The target is NrdH-redoxin from Bacillaceae, a small redox protein with a thioredoxin-like fold. Its site combines a largely hydrophobic helical surface with neighbouring loops and a rim of asparagines and lysines. Everything said here about structures and binding comes from computational prediction, not measurement.

Target sequence: MKKEVIIYTTTLCSVCAMVKTFFTNLNIPFQEVNIDFNPLAMVKLVSKTFRLTVPQTNINGEWVFGFNPGLMLEKWNALIK

The binder is an antibody Fv, starting as: VH: QVQLQQSDAELVKPGASVKISCKASGYTFTNYVMHWVKQKPEQGLEWIGYIFVAVGFTKYNEKFKGKATLTADKSSSTAYMQLNSLTSEDSAVYFCKMNALDYWGQGTTLTVSS VL: DIVMTQSQKFMSTSLGNRVSVTCKASQNIQSYLAWFQQKPGQSPKTLIYSASSRHSGVPDRFTGSGSGTDFTLTINNVQSEDLAEYFCQQHYDNNYTFGGGTKLEIK

Structure prediction before any mutation:
Amino acid sequence: MKKEVIIYTTTLCSVCAMVKTFFTNLNIPFQEVNIDFNPLAMVKLVSKTFRLTVPQTNINGEWVFGFNPGLMLEKWNALIK
Amino acid sequence: QVQLQQSDAELVKPGASVKISCKASGYTFTNYVMHWVKQKPEQGLEWIGYIFVAVGFTKYNEKFKGKATLTADKSSSTAYMQLNSLTSEDSAVYFCKMNALDYWGQGTTLTVSS
Amino acid sequence: DIVMTQSQKFMSTSLGNRVSVTCKASQNIQSYLAWFQQKPGQSPKTLIYSASSRHSGVPDRFTGSGSGTDFTLTINNVQSEDLAEYFCQQHYDNNYTFGGGTKLEIK
């Protein structure tokens, strides 16, 4: 199973930019899903996490909310079965 | 014109501490991560750790926990690495590195003499 | 720690030739591998990240390939300025470990 990072964002989200910059500077690739114009993605996100705020980051299937670099790296480094 | 200017070579005694500086210019210092790397003569490179300057978040190679302490001064755009309890094994060239645009400092040679 | 092994410590070649530098990881690191070049008396610089992505300003005669555990840096049309030591580094687990290096000599 491949490592994967998906960051759910909105257009004018400074905390989202901080998360993206952090991963970029650590050579951690990610996909960005901007939910401003993607109502299916927004509904799917809320149905899984029950949260309306961004950023929400899925790292190898685990959720991290907001900017939490220690937890983000813990999930990135976790064993993938 | 990004530049990382490191402090001068150091000659120190065993058991002492040293603080190596890395002054950044030509980019927004707070937006980036500063890495530190050790290179011993005739040996490879070792990653020491990094600091994400905006929030002061640090991550260390386990081998260097307790040995190295990484800090940054936003007002002077300067990153620092303090090395404690020096031994001859700490004699090396130390580099700072801004990873996003692949800029390296010129290196700081540390010699720990008995 | 993930151990990165470069089995060839020294390589020698001639101008214009093609040379391949190899690197092996102690576990599957997918494609999270970088290559660095360090010329004599200089700081290292990044050539390749993510196994095959060239860093800005790197000539396209440098190519990276491989995934999993076995990786190759290929230098086509070797130039005199390619006299350097080449290091691989994994960036899989945020605990960046380097290979031991391969020194390229140009005769």
């Amino acid at each position: 199973m491949k490592k994967e990072v998906i960051i759910y964002t909105t257009t004018l989200c400074s905390v989202c930019a901080m998360v993206k910059t952090f991963f970029t500077n650590l050579n951690i690739p990610f996909q960005e899903v901007n939910i401003d114009f993607n109502p299916l993605a927004m509904v799917k996100l809320v149905s899984k996490t029950f949260r309306l705020t961004v950023p929400q980051t899925n790292i190898n299937g685990e959720w991290v909310f907001g900017f939490n670099p220690g937890l983000m790296l813990e999930k990135w480094n976790a064993l993938i079965k | 014109q990004v530049q990382l200017q490191q402090s001068d070579a150091e000659l120190v005694k065993p058991g002492a501490s040293v603080k190596i500086s890395c002054k950044a210019s030509g980019y927004t210092f707070t937006n980036y991560v500063m890495h530190w790397v050790k290179q011993k003569p005739e040996q490879g490179l070792e990653w020491i750790g990094y600091i994400f300057v905006a929030v002061g978040f640090t991550k260390y190679n386990e081998k260097f926990k307790g040995k190295a302490t990484l800090t940054a001064d936003k007002s002077s755009s300067t990153a620092y690495m303090q090395l404690n309890s020096l031994t001859s094994e700490d004699s090396a060239v130390y580099f700072c590195k801004m990873n996003a645009l692949d800029y390296w400092g010129q290196g700081t040679t540390l010699t720990v003499s008995s | 720690d993930i151990v990165m092994t470069q089995s060839q410590k020294f390589m020698s070649t001639s101008l214009g030739n093609r040379v391949s530098v190899t690197c092996k990881a102690s576990q599957n690191i997918q494609s999270y591998l970088a290559w660095f070049q360090q010329k004599p008396g200089q700081s290292p610089k990044t050539l390749i990240y993510s196994a095959s992505s060239r860093h800005s300003g790197v000539p396209d005669r440098f190519t990276g390939s491989g995934s999993g555990t076995d990786f190759t840096l290929t230098i086509n049309n070797v130039q005199s300025e390619d006299l350097a030591e080449y290091f691989c580094q994994q960036h899989y687990d945020n605990n960046y470990t380097f290979g031991g290096g391969t020194k390229l000599e140009i005769k």

Numbering is sequential along each chain. Binder residues carry VH or VL, and unprefixed residues belong to the target. Each design modifies the template, the best design up to that point.

The first design makes VH F52->L, replacing a CDR-H2 ring that lies against M18, F22 and F67. The prediction is a regression from the template. The variant cannot be placed reliably, perhaps because leucine lacks the broad face that suits this aromatic patch.

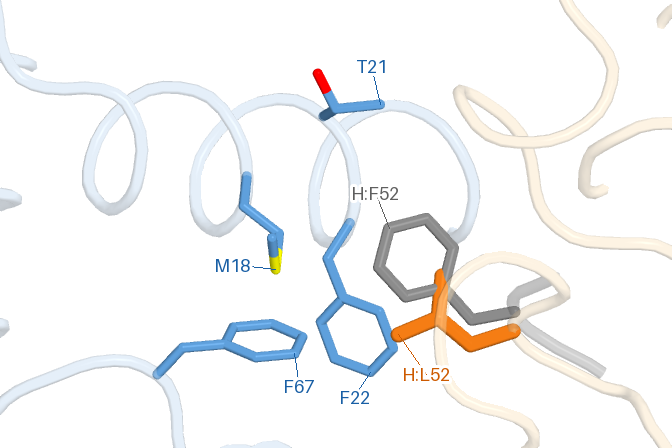
VH F52->L laid onto the template's pose near M18, T21, F22 and F67, with the old side chain gray, the new one orange and the target blue. Dashes in these pictures mark polar contacts in a single prediction; only those that persist from model to model count as bonds in the text.

In VH N99->R + VL N94->T, the VH asparagine hydrogen-bonds to N27 and the N25 backbone, while the VL asparagine touches L73. Following these substitutions, the complex shows improved predicted binding, and both are carried forward. VL T94 keeps L73 and hydrogen-bonds to N77 through both backbone and side chain. VH R99 trades the old bonds for packing on N25, and VH A100 now bonds to that residue's backbone. Threonine plausibly suits a boundary between polar and nonpolar surface, though neither substitution is isolated.

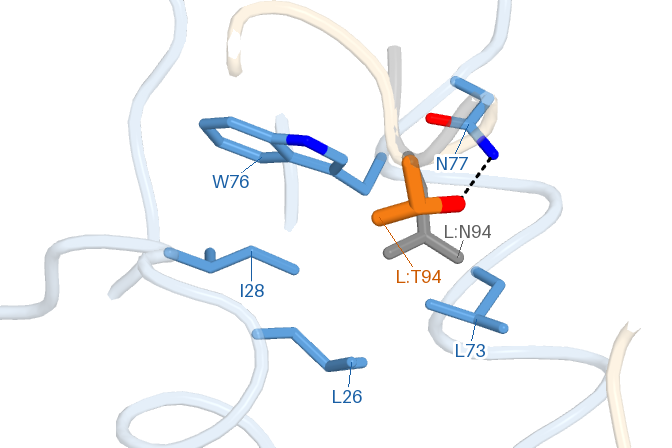
VL N94->T beside L26, I28, L73, W76 and N77.

VL Y32->F removes the hydroxyl from a CDR-L1 ring resting on P29 and W76. Taken on its own, it appears to favor binding in the model, and it joins the template. The ring keeps both partners, and VL Q30 gains a bond to the K3 backbone. This nonpolar spot may simply have no use for a hydroxyl.

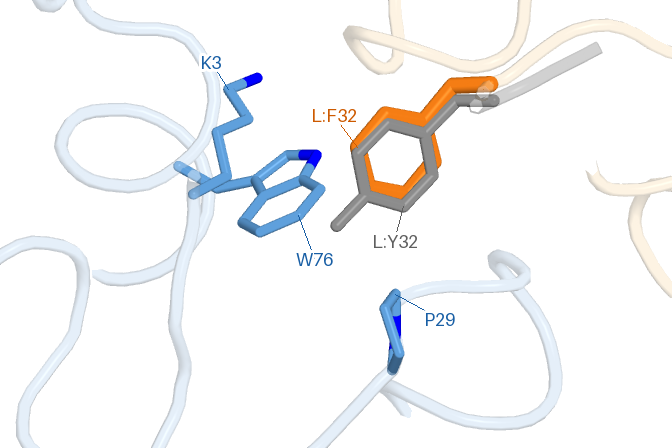
VL Y32->F with K3, P29 and W76.

VH F52->E + VH F57->Y + VL Y92->D alters three aromatics. VH F52 covers M18, T21, F22 and F67, VH F57 covers F22, P69, G70 and L73, and VL Y92 packs on K3 while its backbone bonds to K3 and W76. The computed result is a large regression, with no dependable pose. Burying a carboxylate against hydrophobic residues is one likely cost.

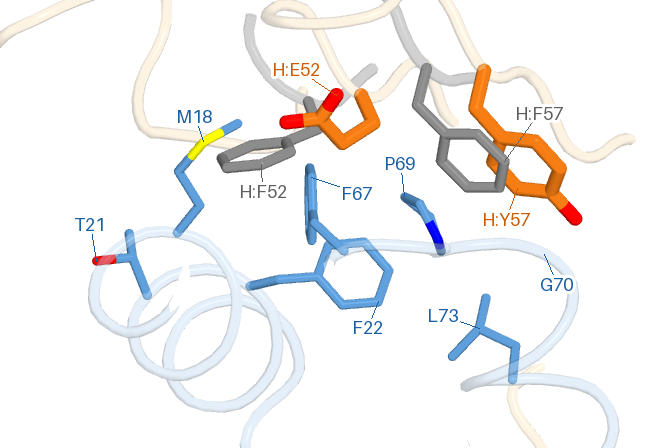
VH F57->Y + VH F52->E amid M18, T21, F22, F67, P69, G70 and L73.

In VH H35->M + VH Y50->F + VH V55->W, the histidine grazes N25 and L26, the tyrosine packs on L26, and the valine meets M18 and F67. With these substitutions, modelled binding improves, and all three enter the template. VH W55 spans M18, T21, F22 and F67, while VH F52 shifts from M18 and T21 toward N25 and L26. VH F50 keeps L26, and VH M35 makes no persistent contact. The indole's wider coverage is a plausible but unisolated source of the gain.

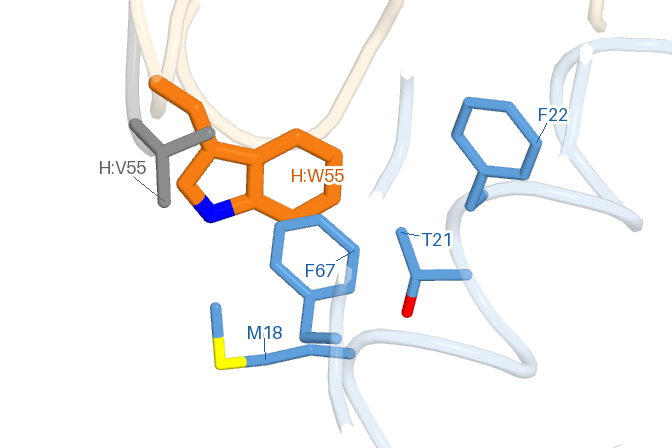
VH V55->W against M18, T21, F22 and F67.

VH F50->Q + VL Y96->N replaces two rings near L26, the first packed against it and the second only brushing it. The pair appears to disfavor predicted binding strongly, and no reliable pose emerges. Small polar amides probably make poor cover for a leucine.

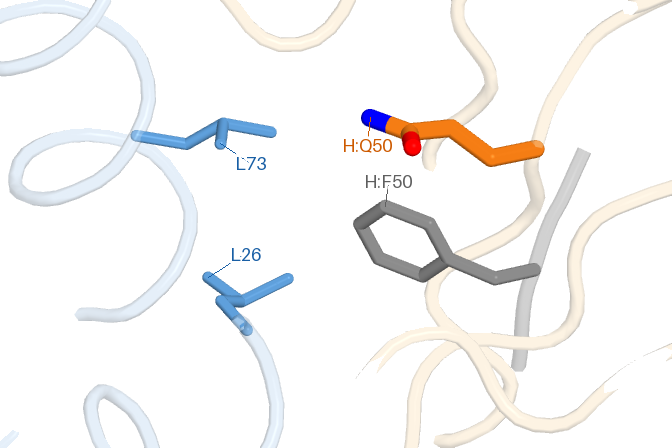
VH F50->Q near L26 and L73.

VH F50->Y + VH F52->Y + VL D93->T changes the ring on L26, the ring on F22, N25 and L26, and an aspartate touching N77. The design is predicted to fall far below the template. VH Y50 and VL T93 keep their partners, but VH Y52 retains only F22, VH V33 leaves N25, and VH W55 leaves T21. The added hydroxyls may unsettle a closely fitted cluster.

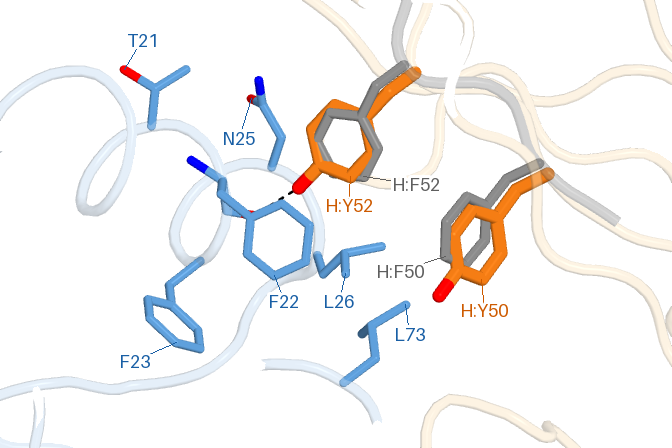
VH F52->Y + VH F50->Y with T21, F22, F23, N25, L26 and L73.

In VH V33->I + VH F52->Y, the valine packs on N25 and bonds to it through the backbone, while the phenylalanine sits on F22, N25 and L26. Following the change, computed binding is impaired. VH Y52 forms hydrogen bonds with N25 and the backbones of T21 and F22, and VH I33 reaches L26. However, the backbone bond at VH 33 disappears, VH W55 loses T21, and VL T94 loses L73. New hydrogen bonds apparently need not repay a disturbed fit.

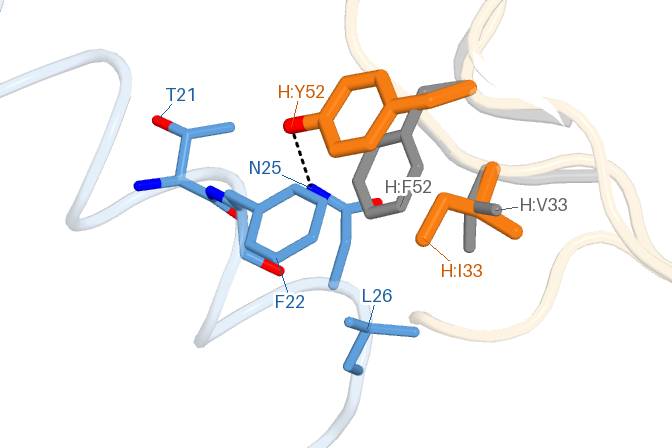
VH F52->Y + VH V33->I beside T21, F22, N25 and L26.

VH N31->W + VL Y92->L replaces an asparagine whose backbone bonds to N25 and the tyrosine that engages K3 and W76. Together they appear strongly unfavorable in the prediction. VH W31 keeps the backbone bond. VL L92 still packs on K3 and bonds to W76, but its bond to K3 is gone, and VL Q30 lets go of K2 and K3. The tyrosine may help hold this end of the target, although the tryptophan could also be costly.

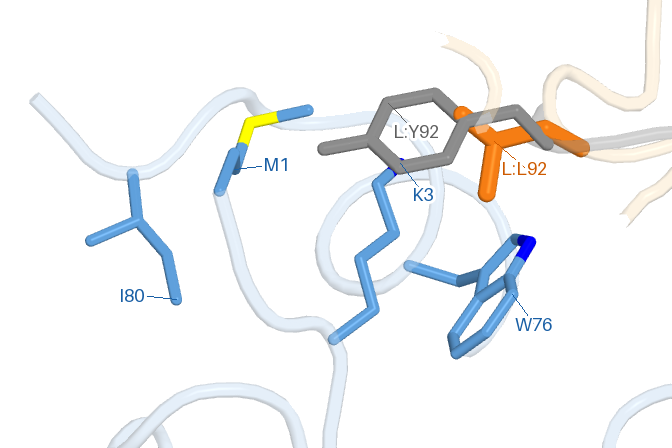
VL Y92->L with M1, K3, W76 and I80.

VL D93->N neutralizes the aspartate that touches N77. Predicted binding is essentially unchanged, and the template stands. Asparagine makes the same contact, suggesting that the charge matters little here.

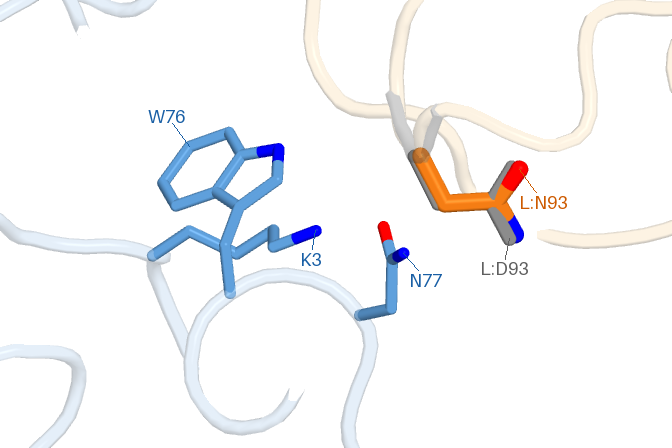
VL D93->N near K3, W76 and N77.

VH F50->V + VH K59->M + VL Q30->E alters the ring on L26, a lysine lying on L73, and the glutamine that touches K2 and bonds to the K3 backbone. The modelled complex shows greatly impaired binding. VL E30 preserves its contacts and VH M59 adds L26, but VH V50 has no lasting hold on the target. VH V33 loses its bond to N25, VH F52 loses N25, and VH F57 loses G70. Removing the ring plausibly loosens the surrounding surface.

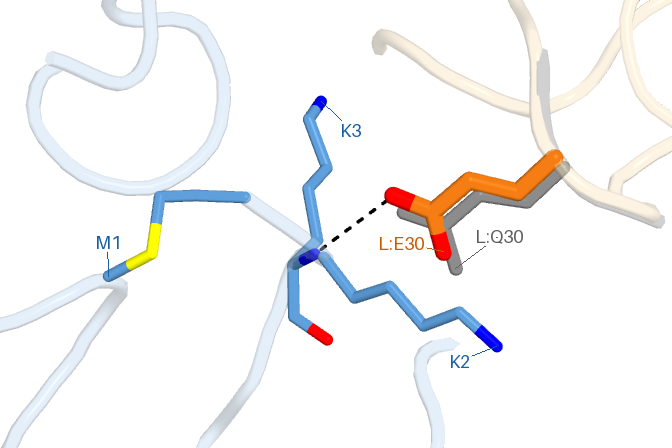
VL Q30->E beside M1, K2 and K3.

VH W55->L + VL F32->D replaces the indole on M18, T21, F22 and F67 and the ring on P29 and W76. The combination appears to disfavor binding heavily in the model. VH L55 keeps M18 and F67 and reaches P69, but gives up T21 and F22, while VL D32 makes no stable contact. Both patches lose aromatic cover, which probably explains the drop.

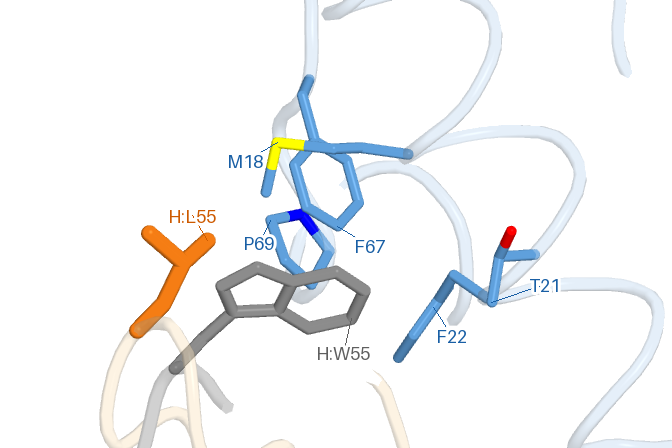
VH W55->L with M18, T21, F22, F67 and P69.

In VH R99->G + VL F32->M, the arginine only skims N25, L26 and N27, and the phenylalanine rests on P29 and W76. The prediction is a step down from the template. VL M32 keeps both partners, but VH N31 loses its bond to N25, and VH F52 moves from N25 and L26 toward F67. Glycine may loosen CDR-H3, or methionine may fit less well than a flat ring.

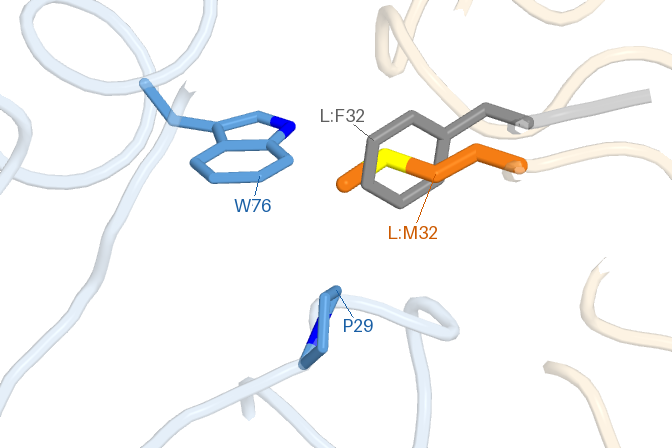
VL F32->M against P29 and W76.

VH M35->H restores histidine where methionine has no persistent target contact. Following this substitution, predicted binding improves, and the histidine is kept. It only grazes L26, so contacts do not explain the gain. The result does suggest that the earlier triple substitution succeeded despite its methionine.

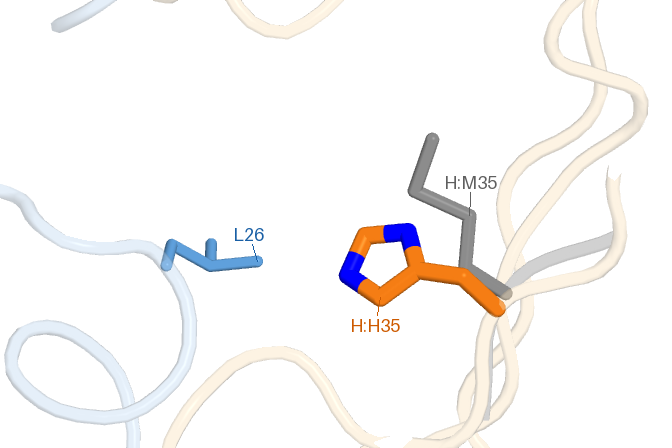
VH M35->H near L26.

VH Y32->N + VL F32->Y changes a tyrosine that brushes N25 and the ring on P29 and W76. The pair appears to disfavor computed binding. Both positions keep their partners, and VH H35 and VH F50 add contacts, but VH N31 loses its bond to N25, and VH F52 leaves N25 and L26. The result agrees with the earlier preference for phenylalanine at VL 32, though the VH substitution may contribute.

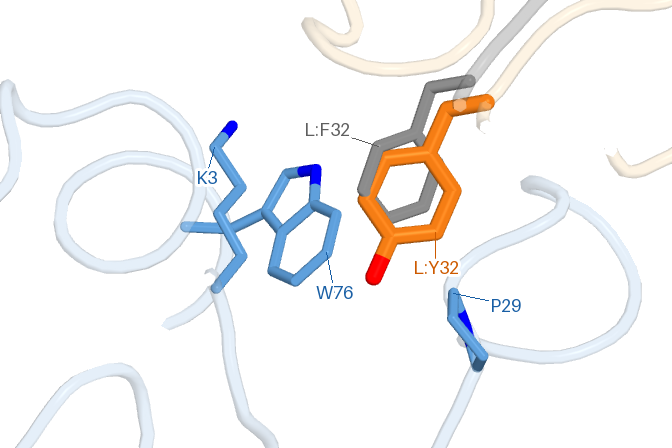
VL F32->Y with K3, P29 and W76.

VH F52->Y, made alone, adds a hydroxyl to the ring on F22, N25 and L26. The predicted result is a regression. The tyrosine keeps only F22, VH W55 loses T21 and F22, and VL T94 loses L73. Every design with this tyrosine parts VH W55 from T21, suggesting that the hydroxyl disturbs how the neighbouring rings sit.

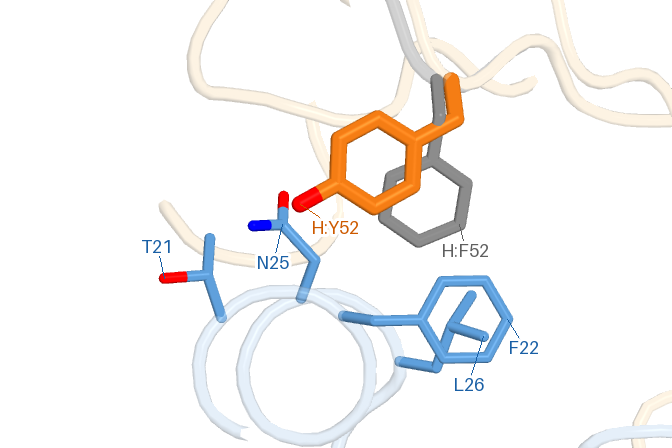
VH F52->Y beside T21, F22, N25 and L26.

The best design overall is the one that restores VH H35. It carries VH Y50->F + VH V55->W + VH N99->R + VL Y32->F + VL N94->T, has a confidently modelled interface, and is predicted to bind far better than the start.

Final sequence: VH: QVQLQQSDAELVKPGASVKISCKASGYTFTNYVMHWVKQKPEQGLEWIGFIFVAWGFTKYNEKFKGKATLTADKSSSTAYMQLNSLTSEDSAVYFCKMRALDYWGQGTTLTVSS VL: DIVMTQSQKFMSTSLGNRVSVTCKASQNIQSFLAWFQQKPGQSPKTLIYSASSRHSGVPDRFTGSGSGTDFTLTINNVQSEDLAEYFCQQHYDTNYTFGGGTKLEIK

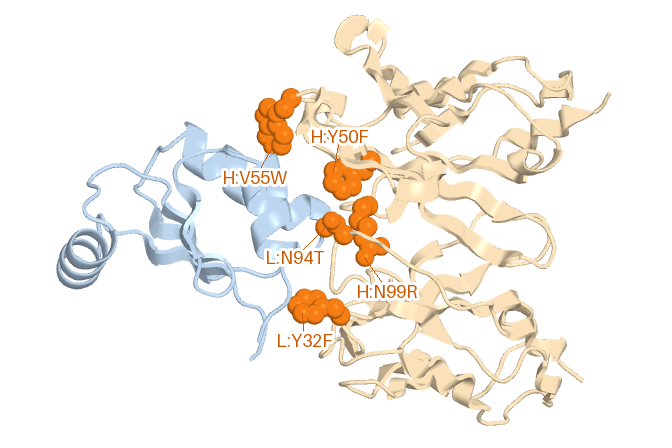
The final complex, with the target pale blue, the binder pale orange and side chains that differ from the start as orange spheres.

The predictions favor aromatic cover for this target's hydrophobic surface. In CDR-H2, that means phenylalanine at VH 50 on L26, phenylalanine at VH 52 on F22, N25 and L26, tryptophan at VH 55 across M18, T21, F22 and F67, and phenylalanine at VH 57 on P69, G70 and L73. A further phenylalanine at VL 32 covers P29 and W76. The clearest single-substitution evidence supports VH F52, VL F32 and, away from close contact, histidine over methionine at VH 35.

At the rim, the favored design bonds to N25 through the backbones of VH N31 and VH V33, holds K3 with VL Q30 and VL Y92, rests VH R99 on N27, and bridges L73 and N77 with the small polar VL T94. VL 93 accepts either aspartate or asparagine. The predictions argue against hydroxyls on the rings at VH 52 and VL 32 and, mostly from combined substitutions, against replacing the interface aromatics with smaller or charged side chains.